Interviewer: What is the starting design, and how does it sit on its target, a YopX domain-containing protein from Helicobacter?

The target is: MGNRCVITNKEKTRAIYQHWNGGRDSIEPLLNVARDLGKGFDGLVEVSAKVFDGEEIEYGEADKDNYDNGVYVIDDEFNIVEREFLRGSEQKHYNPLRMEIFIRLTYELGAMKEKEIEKIMSLVDSLALNTLKGE

The starting minibinder is: SRKEKTAKLAKELIDEIRSLVKKRDFSSAVLQSFSALLNGVAAMIKSGSLEEALKELRKQYRKSRKEEGKKSKEELKEEVEKAAEKLEEAAKQ

Here is the predicted structure of the unmutated complex.
Amino acid sequence: MGNRCVITNKEKTRAIYQHWNGGRDSIEPLLNVARDLGKGFDGLVEVSAKVFDGEEIEYGEADKDNYDNGVYVIDDEFNIVEREFLRGSEQKHYNPLRMEIFIRLTYELGAMKEKEIEKIMSLVDSLALNTLKGE
Amino acid sequence: SRKEKTAKLAKELIDEIRSLVKKRDFSSAVLQSFSALLNGVAAMIKSGSLEEALKELRKQYRKSRKEEGKKSKEELKEEVEKAAEKLEEAAKQ
Repeated sequence: MGNRCVITNKEKTRAIYQHWNGGRDSIEPLLNVARDLGKGFDGLVEVSAKVFDGEEIEYGEADKDNYDNGVYVIDDEFNIVEREFLRGSEQKHYNPLRMEIFIRLTYELGAMKEKEIEKIMSLVDSLALNTLKGE
Repeated sequence: SRKEKTAKLAKELIDEIRSLVKKRDFSSAVLQSFSALLNGVAAMIKSGSLEEALKELRKQYRKSRKEEGKKSKEELKEEVEKAAEKLEEAAKQ
């Protein structure tokens, strides 16, 4: 069905809904990218929309208890300070480098075709497998 | 050998990015992203560490944001080539 989440600020005045890529393995890299943009919550909305089809919603809409990843509450530095309505296990098995590169390529390189991005990601994955120590 | 395989894969990545830069008229932001990617991968190879790769990647993106609008596309293409050389050198070690 999905891999849903909501991301909201501490004041609960703004929120983003993602139907896909709502696990911590996607949201933590997303927050890192948005933090580096330096555009505040607007920047997070833009990256989420472009990369994961996220959309800004009113906090308190349906899907906060979304049977997937629930809600990430973030501070002004885009740290996750609370999780709410999490029903599943935390995702722990992912390559944070791969996801962060994917988000940055997709956001920054929006003129690239999906095939071109996948070729680059395949080479990055192969290099990581061949070079990383014990990881 | 593992070293030879790393050098081959690094060359393939460099060649793919060179081909894209040659075929497409990318924005300054895209060229900067290519440079950041190549530098991050070079750091990964040199250190054997995912953490060091992520540190370098993030550093390069922050540098690019600070320098937004300050370099011509030709200067940015030169930076892509410098990053490619750094990756190639790292892969030979």

Designer: Every structure and binding effect here is computed, not measured. The binder's first helix runs along the target from E116 to T131. Its second meets hydrophobic target residues, including I101, L109 and L127. Its third covers target P96 and L97 and forms salt bridges with target E100 and D36. This design is the first incumbent, meaning the best so far, on which each mutant is built.

Interviewer: What happens with R to Y at position 2, L to Y at position 9 and G to D at position 48?

Designer: The mutant is a poorer predicted binder. Y2 keeps only its backbone hydrogen bond to target N130, while Y9 meets the same partners as leucine. In a loop, D48 lands near target E135, where repulsion may contribute.

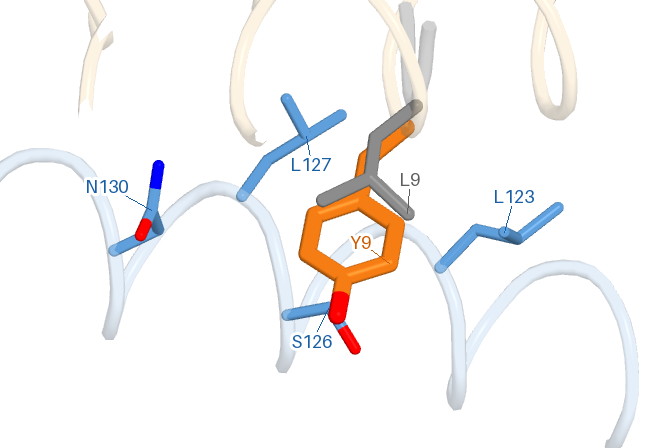
L to Y at position 9, with the old side chain gray, the new one orange, and target L123, S126, L127 and N130 blue. Each close-up shows one of several predicted models, with close polar atoms joined by dashes; a bond that most other predictions lack is treated as absent in the text.

Interviewer: And L to S at position 54, L to V at position 57 and E to V at position 75?

Designer: These are predicted to be damaging. L54 covers target P96, L97 and E100, and small, polar serine probably leaves that patch exposed. Binder R58 also loses its salt bridge. V57 reaches target L97, while position 75 lies outside the interface.

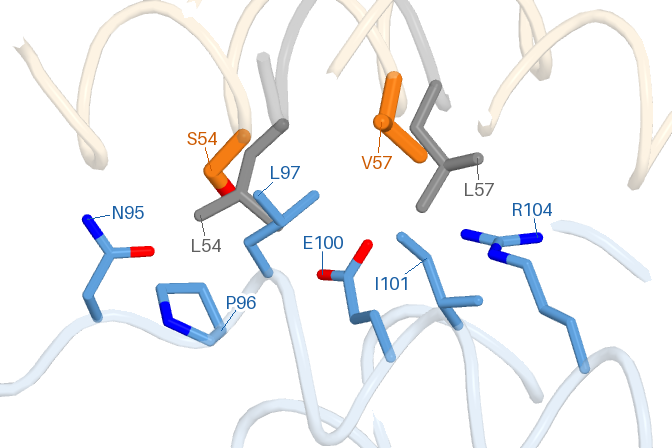
L to S at position 54 and L to V at position 57, beside target P96, L97 and E100.

Interviewer: What about the first loop, with R to V at position 24 and F to I at position 26?

Designer: The pair is predicted to be tolerated, and the incumbent stays. R24's salt bridge to target E116 and hydrogen bond to target A111 disappear, as does F26's contact with target M112. Those loop contacts seem dispensable.

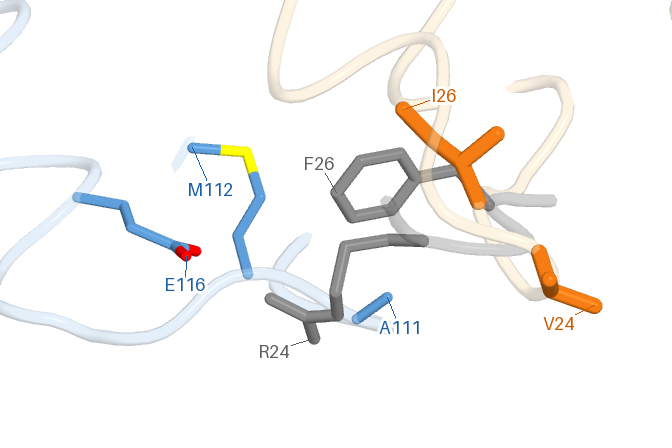
R to V at position 24 and F to I at position 26, with target A111, M112 and E116.

Interviewer: How about R to L at position 2, F to Y at position 34 and R to K at position 58?

Designer: That gives a poorer predicted binder. L2 loses the hydrogen bonds to target N130, and Y34 leaves target M112, perhaps because a hydroxyl suits that greasy area badly. K58, though still positive, loses the salt bridge to target E100. Any of these could matter.

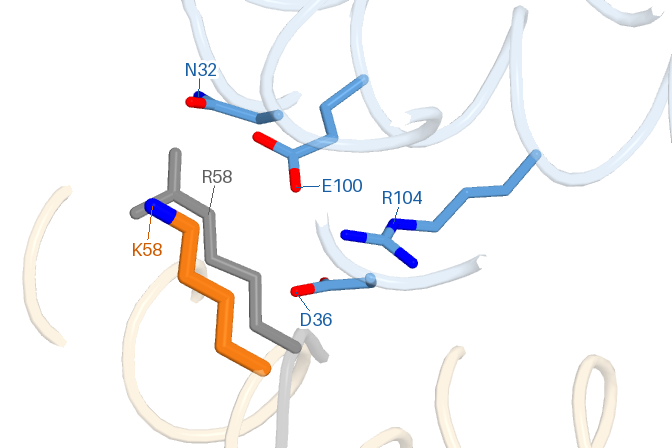
R to K at position 58, among target N32, D36, E100 and R104.

Interviewer: What follows from L to Y at position 13, E to D at position 16 and S to E at position 49?

Designer: They are predicted to be severely damaging. Y13 trades target L127 for K119. Although D16 forms a salt bridge with that lysine, binder R2, K5 and E12 all lose contacts, suggesting that the first helix sits less well. E49 only grazes the target.

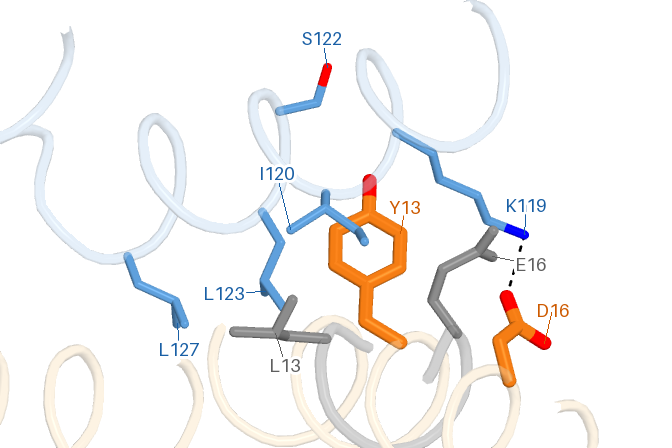
L to Y at position 13 and E to D at position 16, near target K119, L123 and L127.

Interviewer: And V to E at position 30 with S to T at position 33, in the second helix?

Designer: This is a better predicted binder and becomes the incumbent. E30 retains valine's contact with target L109 and adds E108, while T33 rests against target R104, where serine hardly engaged anything. Extra reach and bulk may help, though the two mutations cannot be separated.

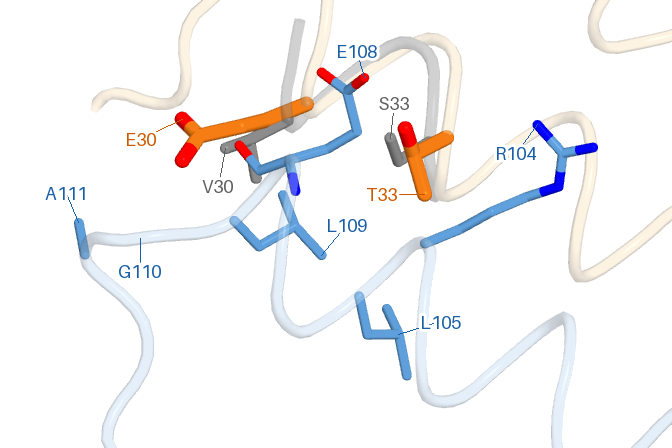
V to E at position 30 and S to T at position 33, facing target R104, E108 and L109.

Interviewer: What of E to F at position 16, F to L at position 34 and R to E at position 62?

Designer: The set is predicted to be damaging. F16 gains contact with target E116 and I120, but the smaller L34 gives up close contact with target L109 and M112. Reversing the charge at 62 removes the salt bridge to target D36. The losses apparently outweigh the gain.

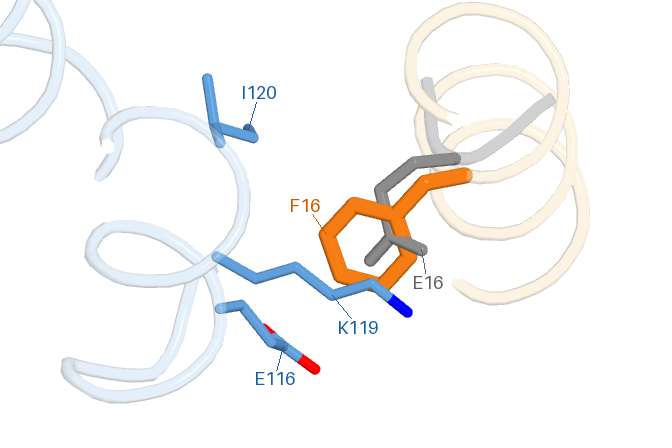
E to F at position 16, alongside target E116, K119 and I120.

Interviewer: Suppose we take L to M at position 37, G to I at position 48 and R to Y at position 62?

Designer: They are predicted to be tolerated, but are not carried forward. Binder M37 keeps target I101 and swaps L105 for I120, and I48 meets target T131. Y62 loses the bridge to target D36, so that bridge is either modest in value or compensated here.

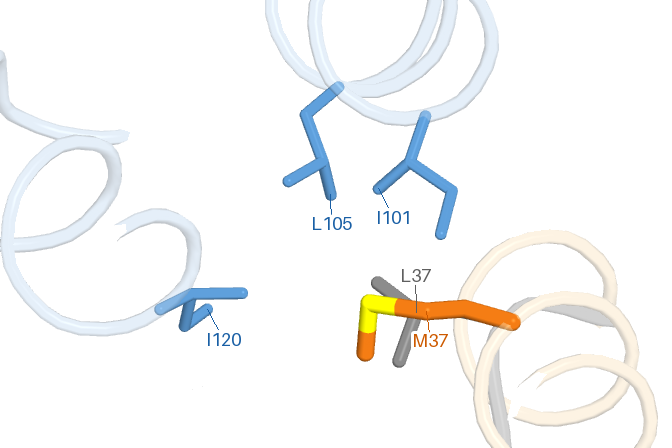
L to M at position 37, with target I101, L105 and I120.

Interviewer: How does R to H at position 2 fare with M to V at position 44?

Designer: The result is a poorer predicted binder. H2 still hydrogen-bonds to target N130. M44 reaches among target L97, L127, A128 and L132, whereas the short valine meets only T131. Vacating that hydrophobic cluster is the likelier cause.

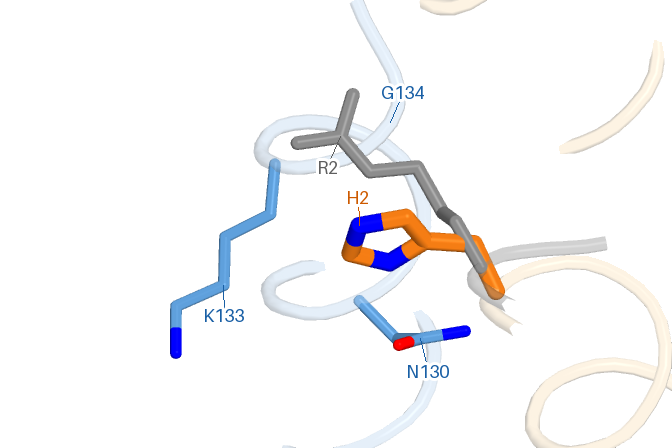
R to H at position 2, near target N130, K133 and G134.

Interviewer: And T to A at position 33 with L to Q at position 54?

Designer: Together they are predicted to be damaging. A33 loses target R104, and Q54 retains target P96 but not L97 or E100. As in the mutant with serine at 54, binder R58 loses its salt bridge, suggesting that leucine helps seat the third helix.

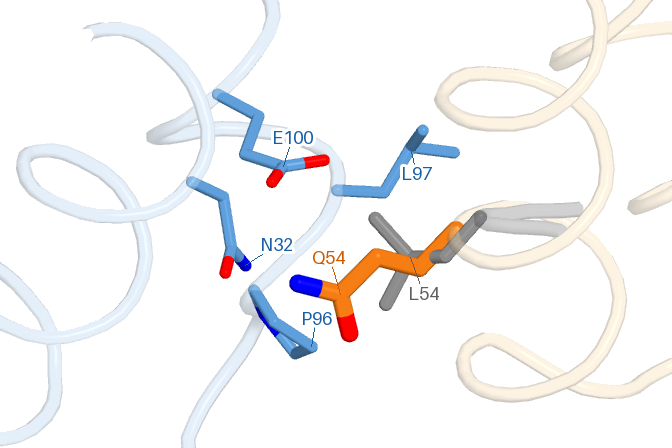
L to Q at position 54, beside target P96, L97 and E100.

Interviewer: What about I to V at position 45, S to T at position 47 and L to Y at position 50?

Designer: These are predicted to be advantageous, and all enter the incumbent. Y50 preserves leucine's contacts with target N95, P96, L97 and L132 and adds a hydrogen bond to the backbone of target Y94. V45 meets target T131, T47 stays clear, and binder G48 gains a backbone hydrogen bond with target K133. Tyrosine plausibly contributes by pairing a broad ring with a polar tip.

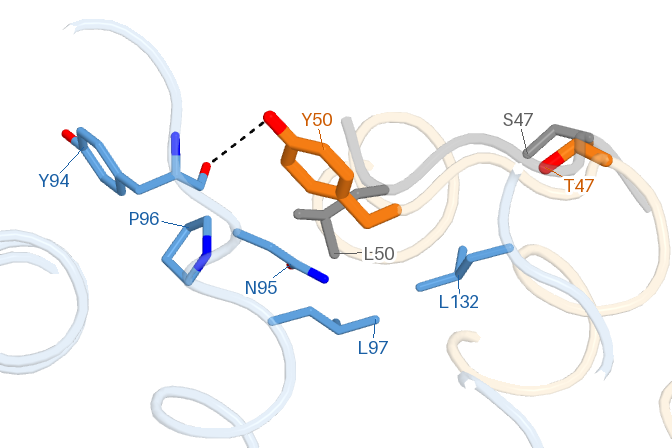
L to Y at position 50 and S to T at position 47, with target Y94, P96, L97 and L132.

Interviewer: What comes of G to H at position 48, S to M at position 49 and R to H at position 65?

Designer: Predicted binding is about unchanged, so the incumbent stands. H48 replaces glycine's bond to target K133 with hydrogen bonds to target T131, perhaps an even exchange. Positions 49 and 65 remain on the fringe.

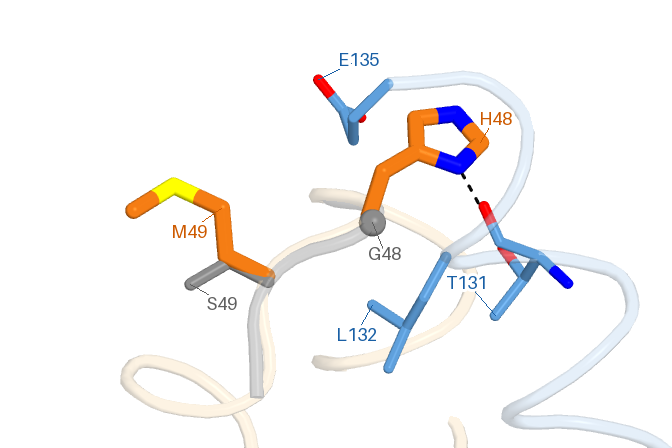
G to H at position 48 and S to M at position 49, by target T131, L132 and E135.

Interviewer: And R to Q at position 2, L to N at position 9 and E to Y at position 16?

Designer: These first-helix mutations are predicted to be tolerated, without being kept. Position 2 only brushes target N130 before and after. N9 keeps target L127 but loses S126, while Y16 adds target I120, possibly offsetting that loss.

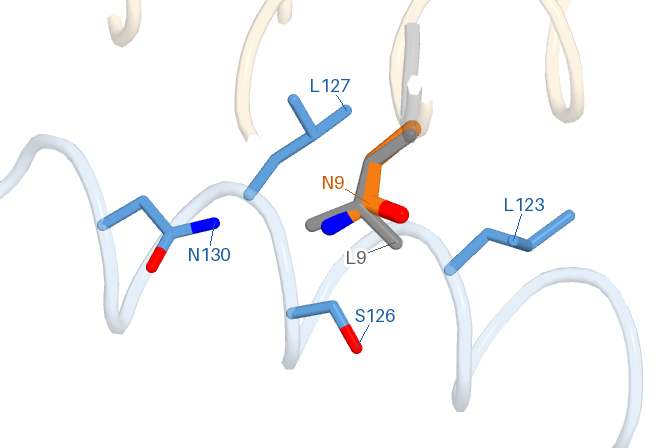
L to N at position 9, facing target L123, S126 and L127.

Interviewer: How about E to D at position 12, A to Q at position 29 and R to H at position 58?

Designer: The mutant is a comparable predicted binder, leaving the incumbent in place. D12 still touches target L123, and Q29 gains a hydrogen bond to target E108. H58 hydrogen-bonds to target E100 in place of the salt bridge, so a neutral polar partner may suffice in this combination.

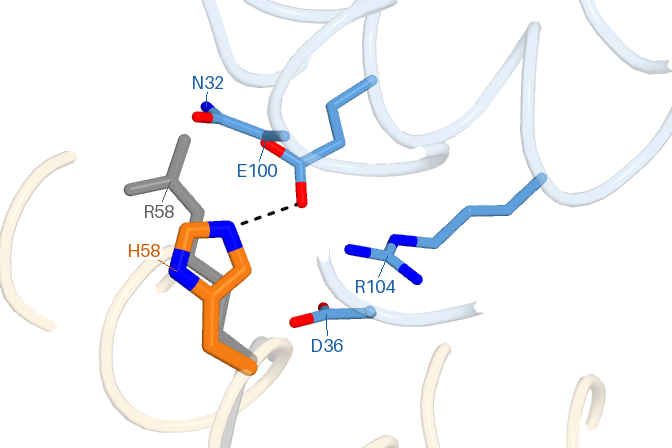
R to H at position 58, among target N32, E100 and R104.

Interviewer: What happens with L to Y at position 9, A to I at position 10 and Y to D at position 61?

Designer: They are predicted to be damaging. Y9 keeps leucine's partners, and I10 closes on target L127. D61 exchanges the ring's contact with target R104 for a salt bridge, but also approaches the negative target D36. That repulsion, or binder R58's lost contacts with target N32 and E100, may be responsible.

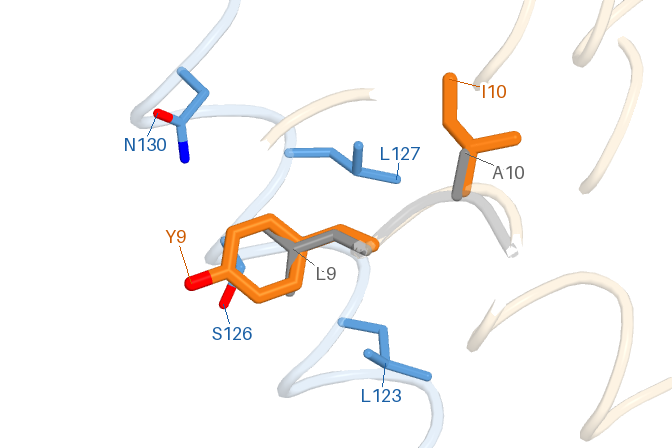
L to Y at position 9 and A to I at position 10, near target S126 and L127.

Interviewer: And R to Y at position 24, F to L at position 26 and V to L at position 41?

Designer: A better predicted binder results, and it takes over as incumbent. Y24 lies against target E116 with a hydrogen bond replacing the salt bridge, and L26 loses contact. L41 reaches target V124 and L127, which valine scarcely met, while binder F34 and V45 gain hydrophobic contacts. Since the loop seemed dispensable earlier, better filling along the second helix is a reasonable inference.

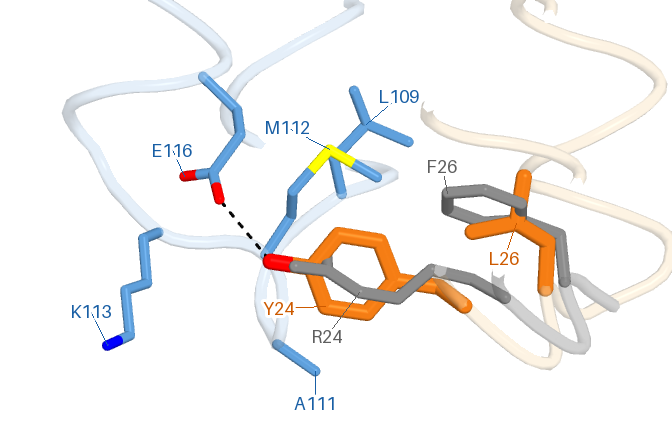
R to Y at position 24 and F to L at position 26, with target L109, M112 and E116.

Interviewer: What of L to Y at position 13, R to L at position 58 and R to L at position 62?

Designer: The combination is predicted to be tolerated and is not adopted. The binder shifts, and Y13 adds contact with target V124 and a hydrogen bond to the backbone of target I120. The leucines touch target E100 and R104, but both salt bridges vanish. Tyrosine at 13 also appeared in a far poorer predicted binder, so its effect may depend on context.

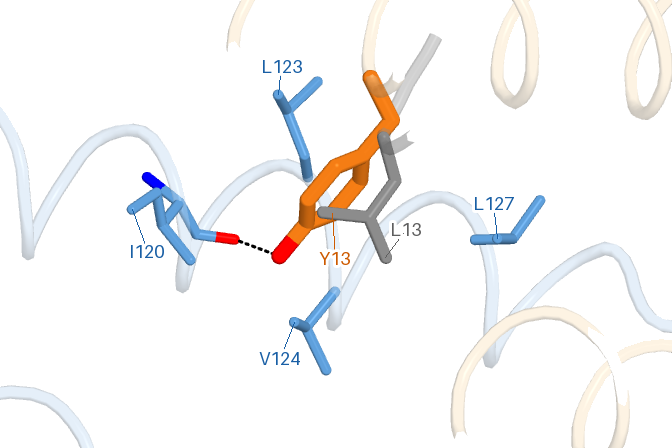
L to Y at position 13, beside target I120, L123, V124 and L127.

Interviewer: Which design is best overall?

Designer: The one carrying Y24, L26, E30, T33, L41, V45, T47 and Y50. It is a far better predicted binder than the start, with a confidently modelled interface.

Its sequence is: SRKEKTAKLAKELIDEIRSLVKKYDLSSAELQTFSALLNGLAAMVKTGSYEEALKELRKQYRKSRKEEGKKSKEELKEEVEKAAEKLEEAAKQ

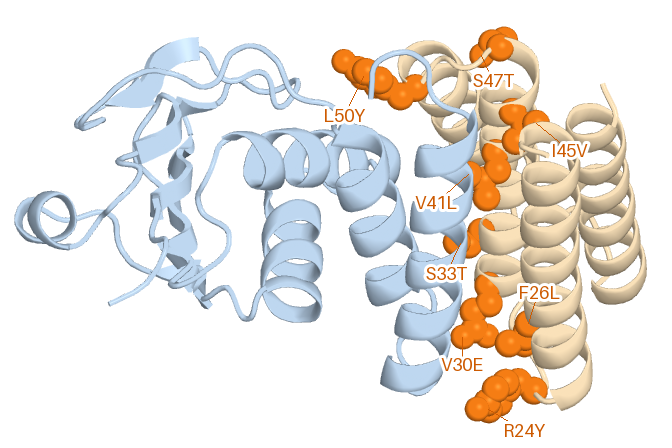
The final complex, with the target pale blue, the binder pale orange and side chains that differ from the start as orange spheres.

Interviewer: So what does this target want from a binder?

Designer: The predictions favor a well-filled hydrophobic centre, with binder F34, L37, L41 and M44 against target I101, L105, I120, V124 and L127. They favor Y50 and L54 over target P96 and L97, with the tyrosine also bonding to the target backbone, and the pair E30 and T33 near target E108 and L109. Binder R58 and R62 complement acidic target E100 and D36, though some combinations manage without them, and the loops accept varied side chains.

Because the mutations come in groups, the cautions are inferences. The predictions argue against shortening M44, replacing F34 with leucine or tyrosine, making position 54 polar, or placing acids at 48 and 61, near target E135 and D36.